The target is a bacterial DinB-like domain-containing protein.

Target sequence: MADFEAISARNRLSIEYFGLNYIHDRKKMTQSELIILNFTEIRRKSIKLWKGLPKSHYNWKPDDKAMTAIEMIRHVLEADYGWNIIINKGDMTNYSTPWKNRPFISLTDELEFAEPYRNTFLESVRQFSDRELNETEIIHPGNGDKKNLAKYLLRIGYHESVHAGQFLSYLRAMKINRPEIWV

Starting binder sequence: MKLTKAEREKLLEAAEFAADHMGDNPDIRVDAKGMTEKQQDKFLAKFLKAFPSKRSEELYKRLMA

A model of the two together, with the target as the first chain:
Amino acid sequence: MADFEAISARNRLSIEYFGLNYIHDRKKMTQSELIILNFTEIRRKSIKLWKGLPKSHYNWKPDDKAMTAIEMIRHVLEADYGWNIIINKGDMTNYSTPWKNRPFISLTDELEFAEPYRNTFLESVRQFSDRELNETEIIHPGNGDKKNLAKYLLRIGYHESVHAGQFLSYLRAMKINRPEIWV
Amino acid sequence: MKLTKAEREKLLEAAEFAADHMGDNPDIRVDAKGMTEKQQDKFLAKFLKAFPSKRSEELYKRLMA
Repeated sequence: MADFEAISARNRLSIEYFGLNYIHDRKKMTQSELIILNFTEIRRKSIKLWKGLPKSHYNWKPDDKAMTAIEMIRHVLEADYGWNIIINKGDMTNYSTPWKNRPFISLTDELEFAEPYRNTFLESVRQFSDRELNETEIIHPGNGDKKNLAKYLLRIGYHESVHAGQFLSYLRAMKINRPEIWV
Repeated sequence: MKLTKAEREKLLEAAEFAADHMGDNPDIRVDAKGMTEKQQDKFLAKFLKAFPSKRSEELYKRLMA
């Protein structure tokens, strides 16, 4: 019962947010709305892909240096927390992941834990004006590179898509039927 | 004054997050615990230099002390 209501609410939010109220009846989609559309579509496909991973293969990895399958899932999910600090120009020298010491129990449990961090990140993105997106500079904490905020946010979507491609390759190497993510 | 053990550990965690999300080797995690202290110092120096602020400059000076 709660699962059906949560699914219905999530679908309803996505429709309302991205203007399936027929955009010609409303103002044009803002840059933040377009970026969030991209994020939500990428995440929908990632989750569909991750659901194809059986528990027997949770700790599978291609070699000693690679992330395991569940480490890759968590790497993607916990990044929303770090990205939110960065795009709000927070102090990364005090960063500590909320996932510290957390066991990976199941995909459902992991997604439930990640949900407030995802929602906080998306809300931060939603609040940016077109001007802020085009004019704000973000310093990349790994190399000091300066990017405008819109470019930085698009790179975040790119990062998750690269991991989706890697996860497809993981499932292929495991000889597991891969979910259909192109629809 | 040198960085405390606790400060160093926190900075290593932050630097690992930044490096893991660079995109160059997206399927390989950085493992700062596997580094020597000299390697860690270079790793932290790169992180602090990439993040220019009054706080990061202070931490950098203490790292190199």

Nothing here is measured in a lab: every structure, and every verdict on a substitution, is a computed prediction.

## Trial 1: Leu11, Arg29, Arg55

The binder receives p.Leu11Gln, p.Arg29Met and p.Arg55Phe. Leu11 rests on target Thr93 and Arg29 on target Met67, while Arg55 forms a salt bridge with target Asp91 and a hydrogen bond to Thr93. Against the running best, here the starting design, the variant is predicted to bind more weakly.

Gln11 hydrogen-bonds to the Thr93 backbone and Met29 adds target His75, but Phe55 only packs on Thr93. Losing a polar partner for Asp91 may contribute.

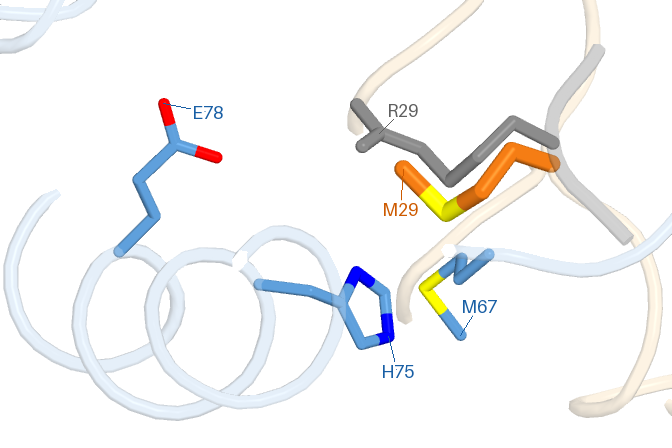
p.Arg29Met near target Met67, His75 and Glu78, with the old side chain gray, the new one orange and target residues blue. Each close-up shows one of several predicted models, with close polar atoms joined by dashes; the text counts only contacts that most of the models share.

## Trial 2: Leu11, Met22, Leu48

Next come p.Leu11Gly, p.Met22Glu and p.Leu48Lys. Leu11 packs on target Thr93, which Leu48 only grazes, and Met22 lies against target His140, Gly142 and Asn143. After these substitutions, the binder is expected to hold on far more loosely.

No reliable pose emerges. Glycine may destabilize the first helix, or a charge may suit the Met22 site poorly.

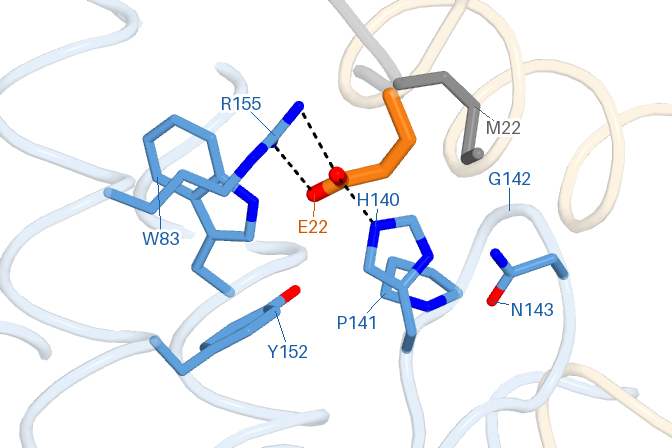
p.Met22Glu among target Trp83, His140, Pro141 and Arg155.

## Trial 3: His21, Arg29, Phe51

This trial combines p.His21Thr, p.Arg29Lys and p.Phe51Val. His21 packs on target His75, Ala79 and Trp83, Arg29 on target Met67, and Phe51 on target Met92. Predicted binding strength stays about level, so the running best stands.

Thr21 keeps only Trp83, Val51 shifts to target Thr93, and Lys29 forms a salt bridge with target Glu71. Binder Arg55 loses its salt bridge, while binder Ser53 gains a hydrogen bond to target Asp91. Gains and losses may cancel.

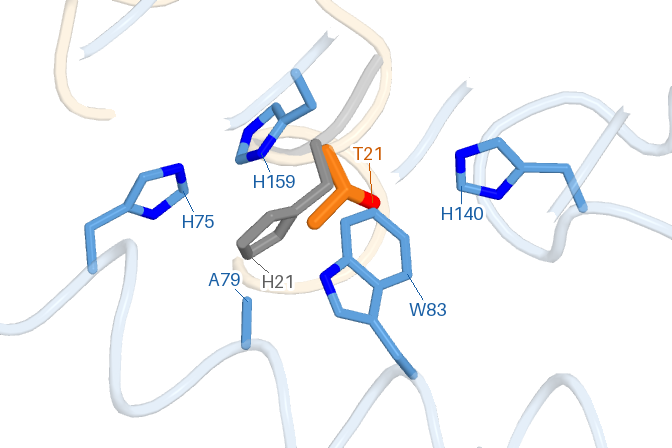
p.His21Thr near target His75, Ala79 and Trp83.

## Trial 4: Met22, Arg55

Here p.Met22Leu accompanies p.Arg55Phe. Met22 sits by target His140, and Arg55 pairs with target Asp91. Together, the substitutions are predicted to destabilize the complex.

The pose is too uncertain to read contacts from. Both variants carrying Phe55 fare worse, which casts suspicion on it without isolating it.

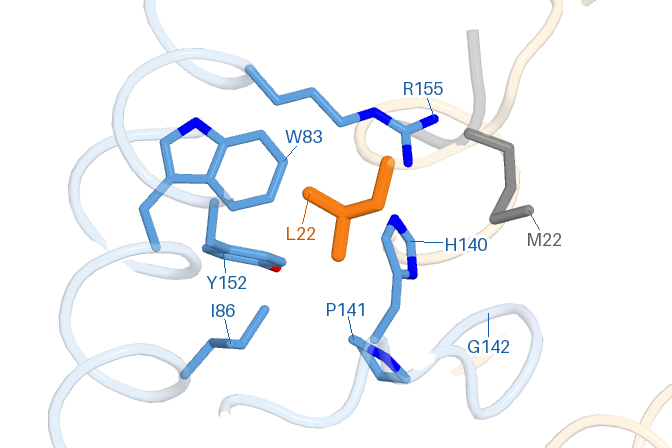
p.Met22Leu, overlaid on the earlier design's pose, near target Trp83, His140 and Arg155.

## Trial 5: Ala18, Asp27, Leu48

The substitutions are p.Ala18Tyr, p.Asp27Lys and p.Leu48Lys. Ala18 packs on target Pro141; Asp27 skims the target around Met67 and Gln166, and Leu48 skims Thr93. The variant is modelled as a weaker binder than the running best.

Tyr18 adds target Ile86 and Met92, Lys27 packs on Gln166, and Lys48 has no lasting contact. Binder Phe47 loses Met92, so the bulky tyrosine may be displacing a neighbour.

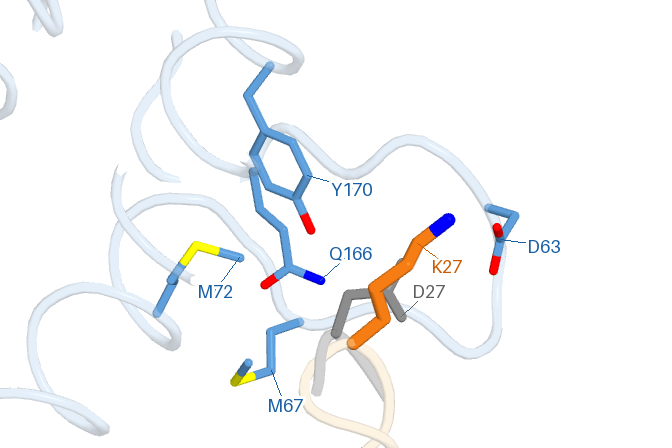
p.Asp27Lys near target Asp63, Met67 and Gln166.

## Trial 6: Lys10, Ala14, His21

This variant carries p.Lys10Leu, p.Ala14Asn and p.His21Leu. Lys10 brushes target Asn94 to Ser96, Ala14 packs on target Tyr95, and His21 lies against target His75, Ala79 and Trp83. Afterwards, the binder's predicted hold is looser.

Leu10 makes little contact, Asn14 hydrogen-bonds to the backbone of target Met92 and Thr93, and Leu21 leaves His75 while gaining target Gly82 and Ile86. Binder Phe17 loses Ala79, so the new contacts may disturb the helix's seating.

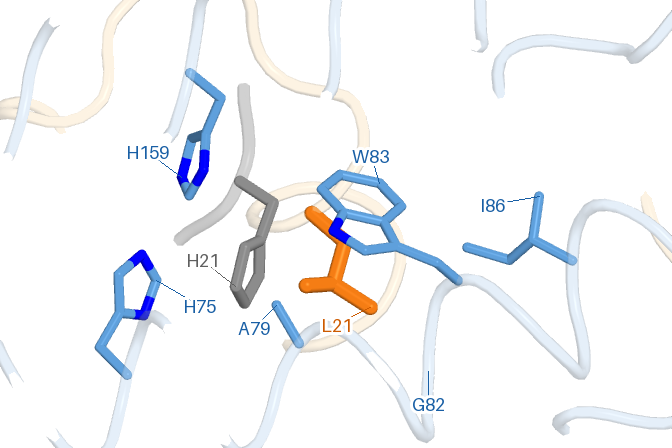
p.His21Leu near target His75, Ala79, Trp83 and Ile86.

## Trial 7: Pro26, Pro52

Two loop prolines change through p.Pro26Gly and p.Pro52Asn. Pro26 packs on target His163 and Gln166, and Pro52 on target Ile139. Computed binding strength is about unchanged, and neither substitution is kept.

Gly26 makes a backbone hydrogen bond to His163, while Asn52 has no stable partner. Neither ring appears essential.

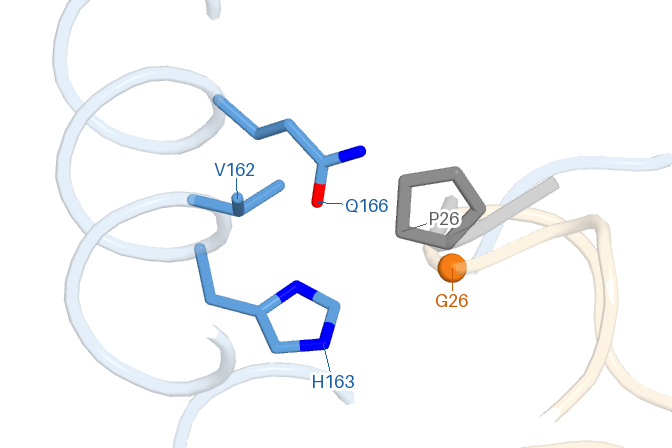
p.Pro26Gly near target Val162, His163 and Gln166.

## Trial 8: Leu59

The single substitution p.Leu59Phe alters a third-helix residue that packs on target Thr93. It is predicted to stabilize the complex, and the variant becomes the running best.

Phe59 touches the same threonine, so no new partner explains the gain. The broader ring may cover it better or steady the binder's helices.

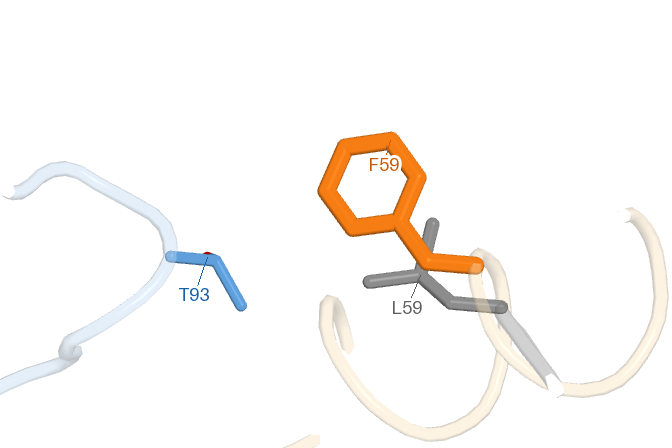
p.Leu59Phe beside target Thr93.

## Trial 9: Ala18, Asp20, His21

Now come p.Ala18Gly, p.Asp20Gln and p.His21Val. Ala18 packs on target Pro141, and Asp20 grazes target His75 and His159. In the running best, His21 hydrogen-bonds to His75 and packs on it and target Ala79. The two designs are predicted to bind about equally, so nothing is carried forward.

Gly18 retains only light contact, Gln20 packs on His75, and Val21 moves to target Trp83 and His140. This packing may offset the lost hydrogen bonds.

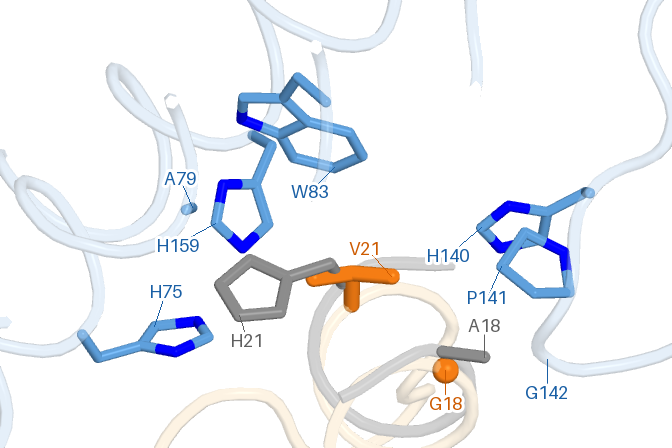
p.His21Val and p.Ala18Gly near target His75, Trp83, His140 and Pro141.

## Trial 10: His21

On its own, p.His21Met replaces the hydrogen-bonding partner of target His75. The binder is then expected to hold on more loosely than the running best.

Met21 packs on target Ala79 and Trp83 but leaves His75. Thr21 and Val21 also give up His75, yet their variants hold level, so shape may matter too, or their accompanying substitutions may compensate.

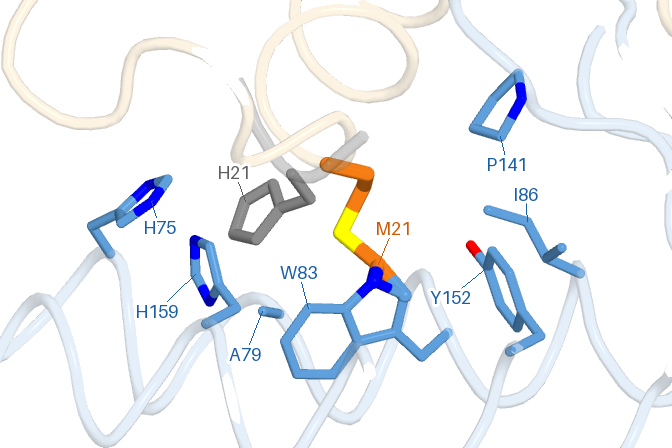
p.His21Met near target His75, Ala79 and Trp83.

## Trial 11: Phe17, Arg29

This trial pairs p.Phe17Ser with p.Arg29Gln. Phe17 spans target Ala79, Gly82, Met92 and Tyr95, while Arg29 rests on target Met67. Predicted binding strength falls.

Ser17 keeps only Tyr95, Gln29 hardly reaches Met67, and binder Glu13 loses its hydrogen bond to the target Thr97 backbone. Stripping a large ring from a nonpolar patch is the likelier cause.

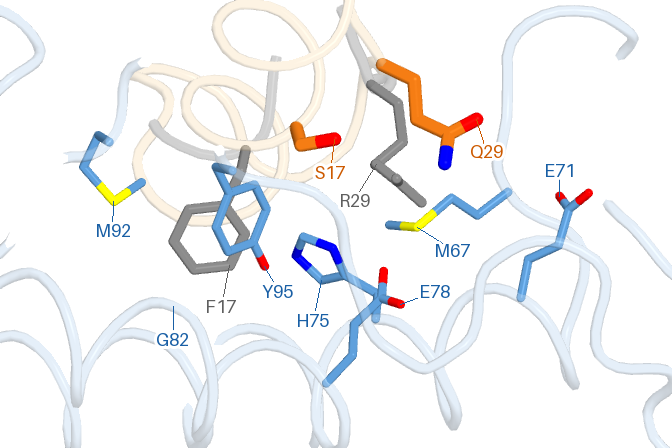
p.Phe17Ser and p.Arg29Gln with target Met67, Gly82, Met92 and Tyr95.

## Trial 12: Ala19, Arg55

The substitutions are p.Ala19Phe and p.Arg55Asn. Ala19 has no lasting target contact; Arg55 makes a salt bridge with target Asp91 and hydrogen bonds to Thr93 and Asn94. The pair is predicted to stabilize the complex, and both enter the running best.

Phe19 packs on target Pro141 and Gly142, and proline rings often sit well against aromatics. Asn55 hydrogen-bonds to Asp91, suggesting that a neutral polar partner suffices. Either substitution could supply the gain.

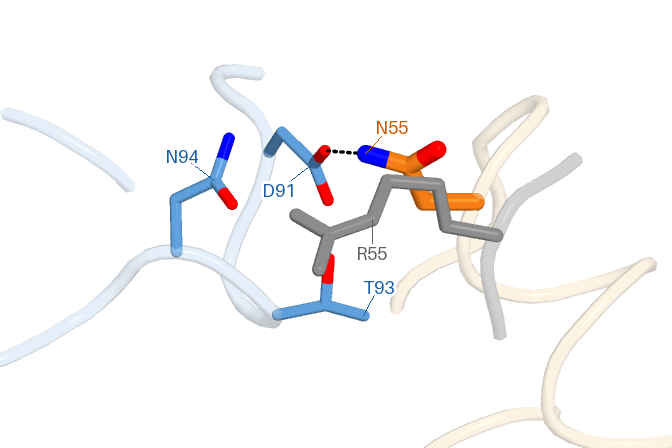
p.Arg55Asn near target Asp91, Thr93 and Asn94.

## Trial 13: His21, Asp27, Lys46

Next are p.His21Ser, p.Asp27His and p.Lys46Val. His21 packs on target His75, Ala79 and Trp83, Asp27 hydrogen-bonds to target Gln166, and Lys46 grazes target Pro141 and Gly142. The variant is predicted to bind far more weakly than the running best.

Ser21 keeps only a backbone hydrogen bond to target Arg155, His27 shifts to target Pro62, and Val46 remains marginal. Binder Phe19 loses Pro141 and Gly142, and binder Met22 loses Trp83. Serine may be too small to support this region, though it does not change alone.

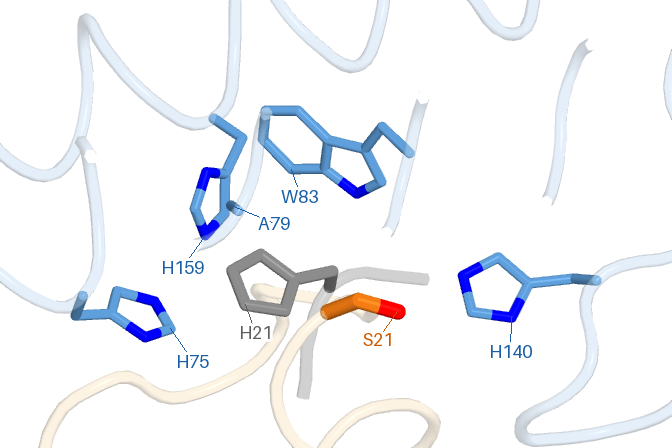
p.His21Ser near target His75, Ala79 and Trp83.

## Trial 14: Arg29, Phe43, Ser53

This variant carries p.Arg29Ser, p.Phe43Met and p.Ser53Asn. Arg29 packs on target Met67 and His75, Phe43 has no steady target partner, and Ser53 hydrogen-bonds to target Asp91. The binder's modelled hold tightens, and all three join the running best.

Ser29 only skims Met67, Met43 stays off the target, and Asn53 keeps the Asp91 bond. These contacts do not explain the improvement.

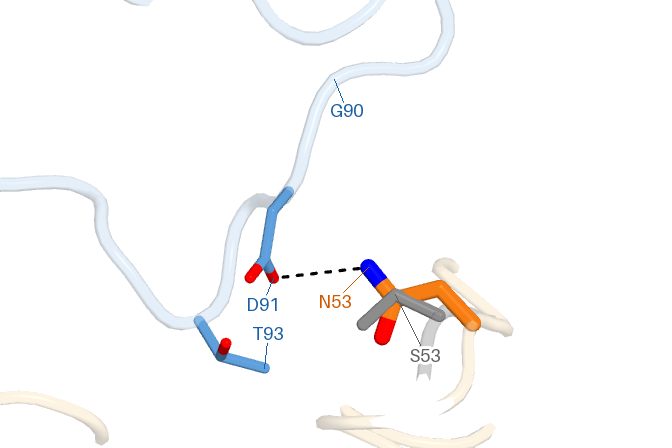
p.Ser53Asn near target Gly90, Asp91 and Thr93.

## Trial 15: Ala50

The lone substitution p.Ala50Asp changes a second-helix residue packed against target Ile139 and Pro141. Predicted binding strength drops.

Asp50 loses both contacts and only brushes target His140. This nonpolar spot probably suits a small methyl group better than a larger, charged side chain.

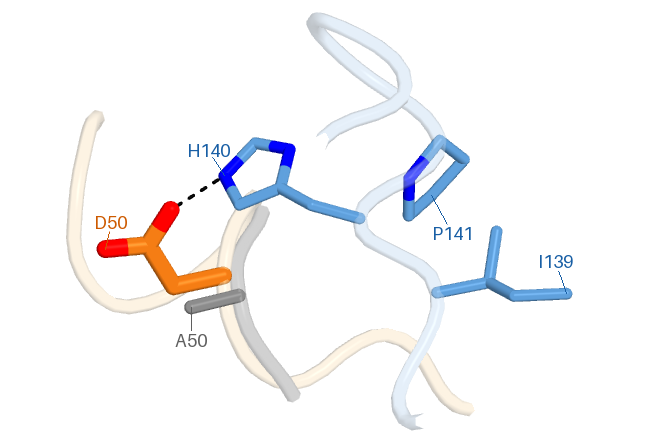
p.Ala50Asp near target Ile139, His140 and Pro141.

## Trial 16: Leu11, Ala50

Here p.Leu11Ala accompanies p.Ala50Val. Leu11 packs on target Thr93, and Ala50 on target Ile139 and Pro141. The pair is predicted to destabilize the complex greatly.

Ala11 scarcely reaches Thr93, and Val50 shifts to target Gly144. Binder Phe19 loses Pro141, and binder Asp24 loses its salt bridge with target Arg155. Too little bulk at position 11, too much at 50, or both may unseat the binder.

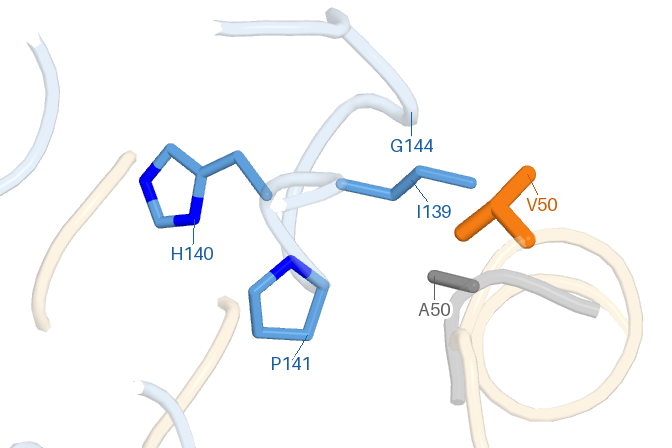
p.Ala50Val near target Ile139, Pro141 and Gly144.

## What the target wants

The overall best is the trial 14 design, carrying p.Ala19Phe, p.Arg29Ser, p.Phe43Met, p.Ser53Asn, p.Arg55Asn and p.Leu59Phe. It is predicted to bind far better than the start, with a confidently modelled interface.

Final binder sequence: MKLTKAEREKLLEAAEFAFDHMGDNPDISVDAKGMTEKQQDKMLAKFLKAFPNKNSEEFYKRLMA

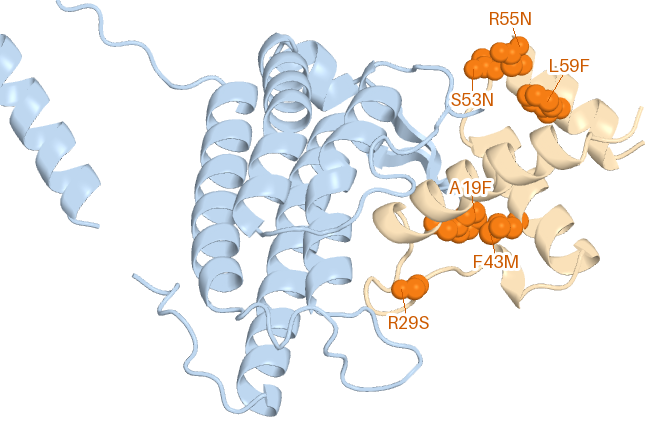
The final complex, with the target pale blue, the binder pale orange and side chains that differ from the start as orange spheres.

The predictions favor a first helix anchored by large side chains: binder Leu11 on target Thr93, Phe17 on target Ala79, Gly82 and Tyr95, Phe19 on target Pro141 and Gly142, and Met22 among target Trp83, Pro141 and Tyr152. Further along, they favor small Ala50 against target Ile139 and Pro141, and aromatic Phe59 on Thr93.

Polar partners complete the modelled interface: binder His21 with target His75, Asp24 with target Arg155, Asp27 with target Gln166, and Asn53 and Asn55 with target Asp91. Binder positions 26, 29 and 52 appear tolerant.

The clearest substitutions to avoid, each tested alone, are methionine at 21 and aspartate at 50. Combined trials also argue, less directly, against shrinking 11 or 17, serine or leucine at 21, replacing Met22, enlarging 18 or 50, and phenylalanine at 55.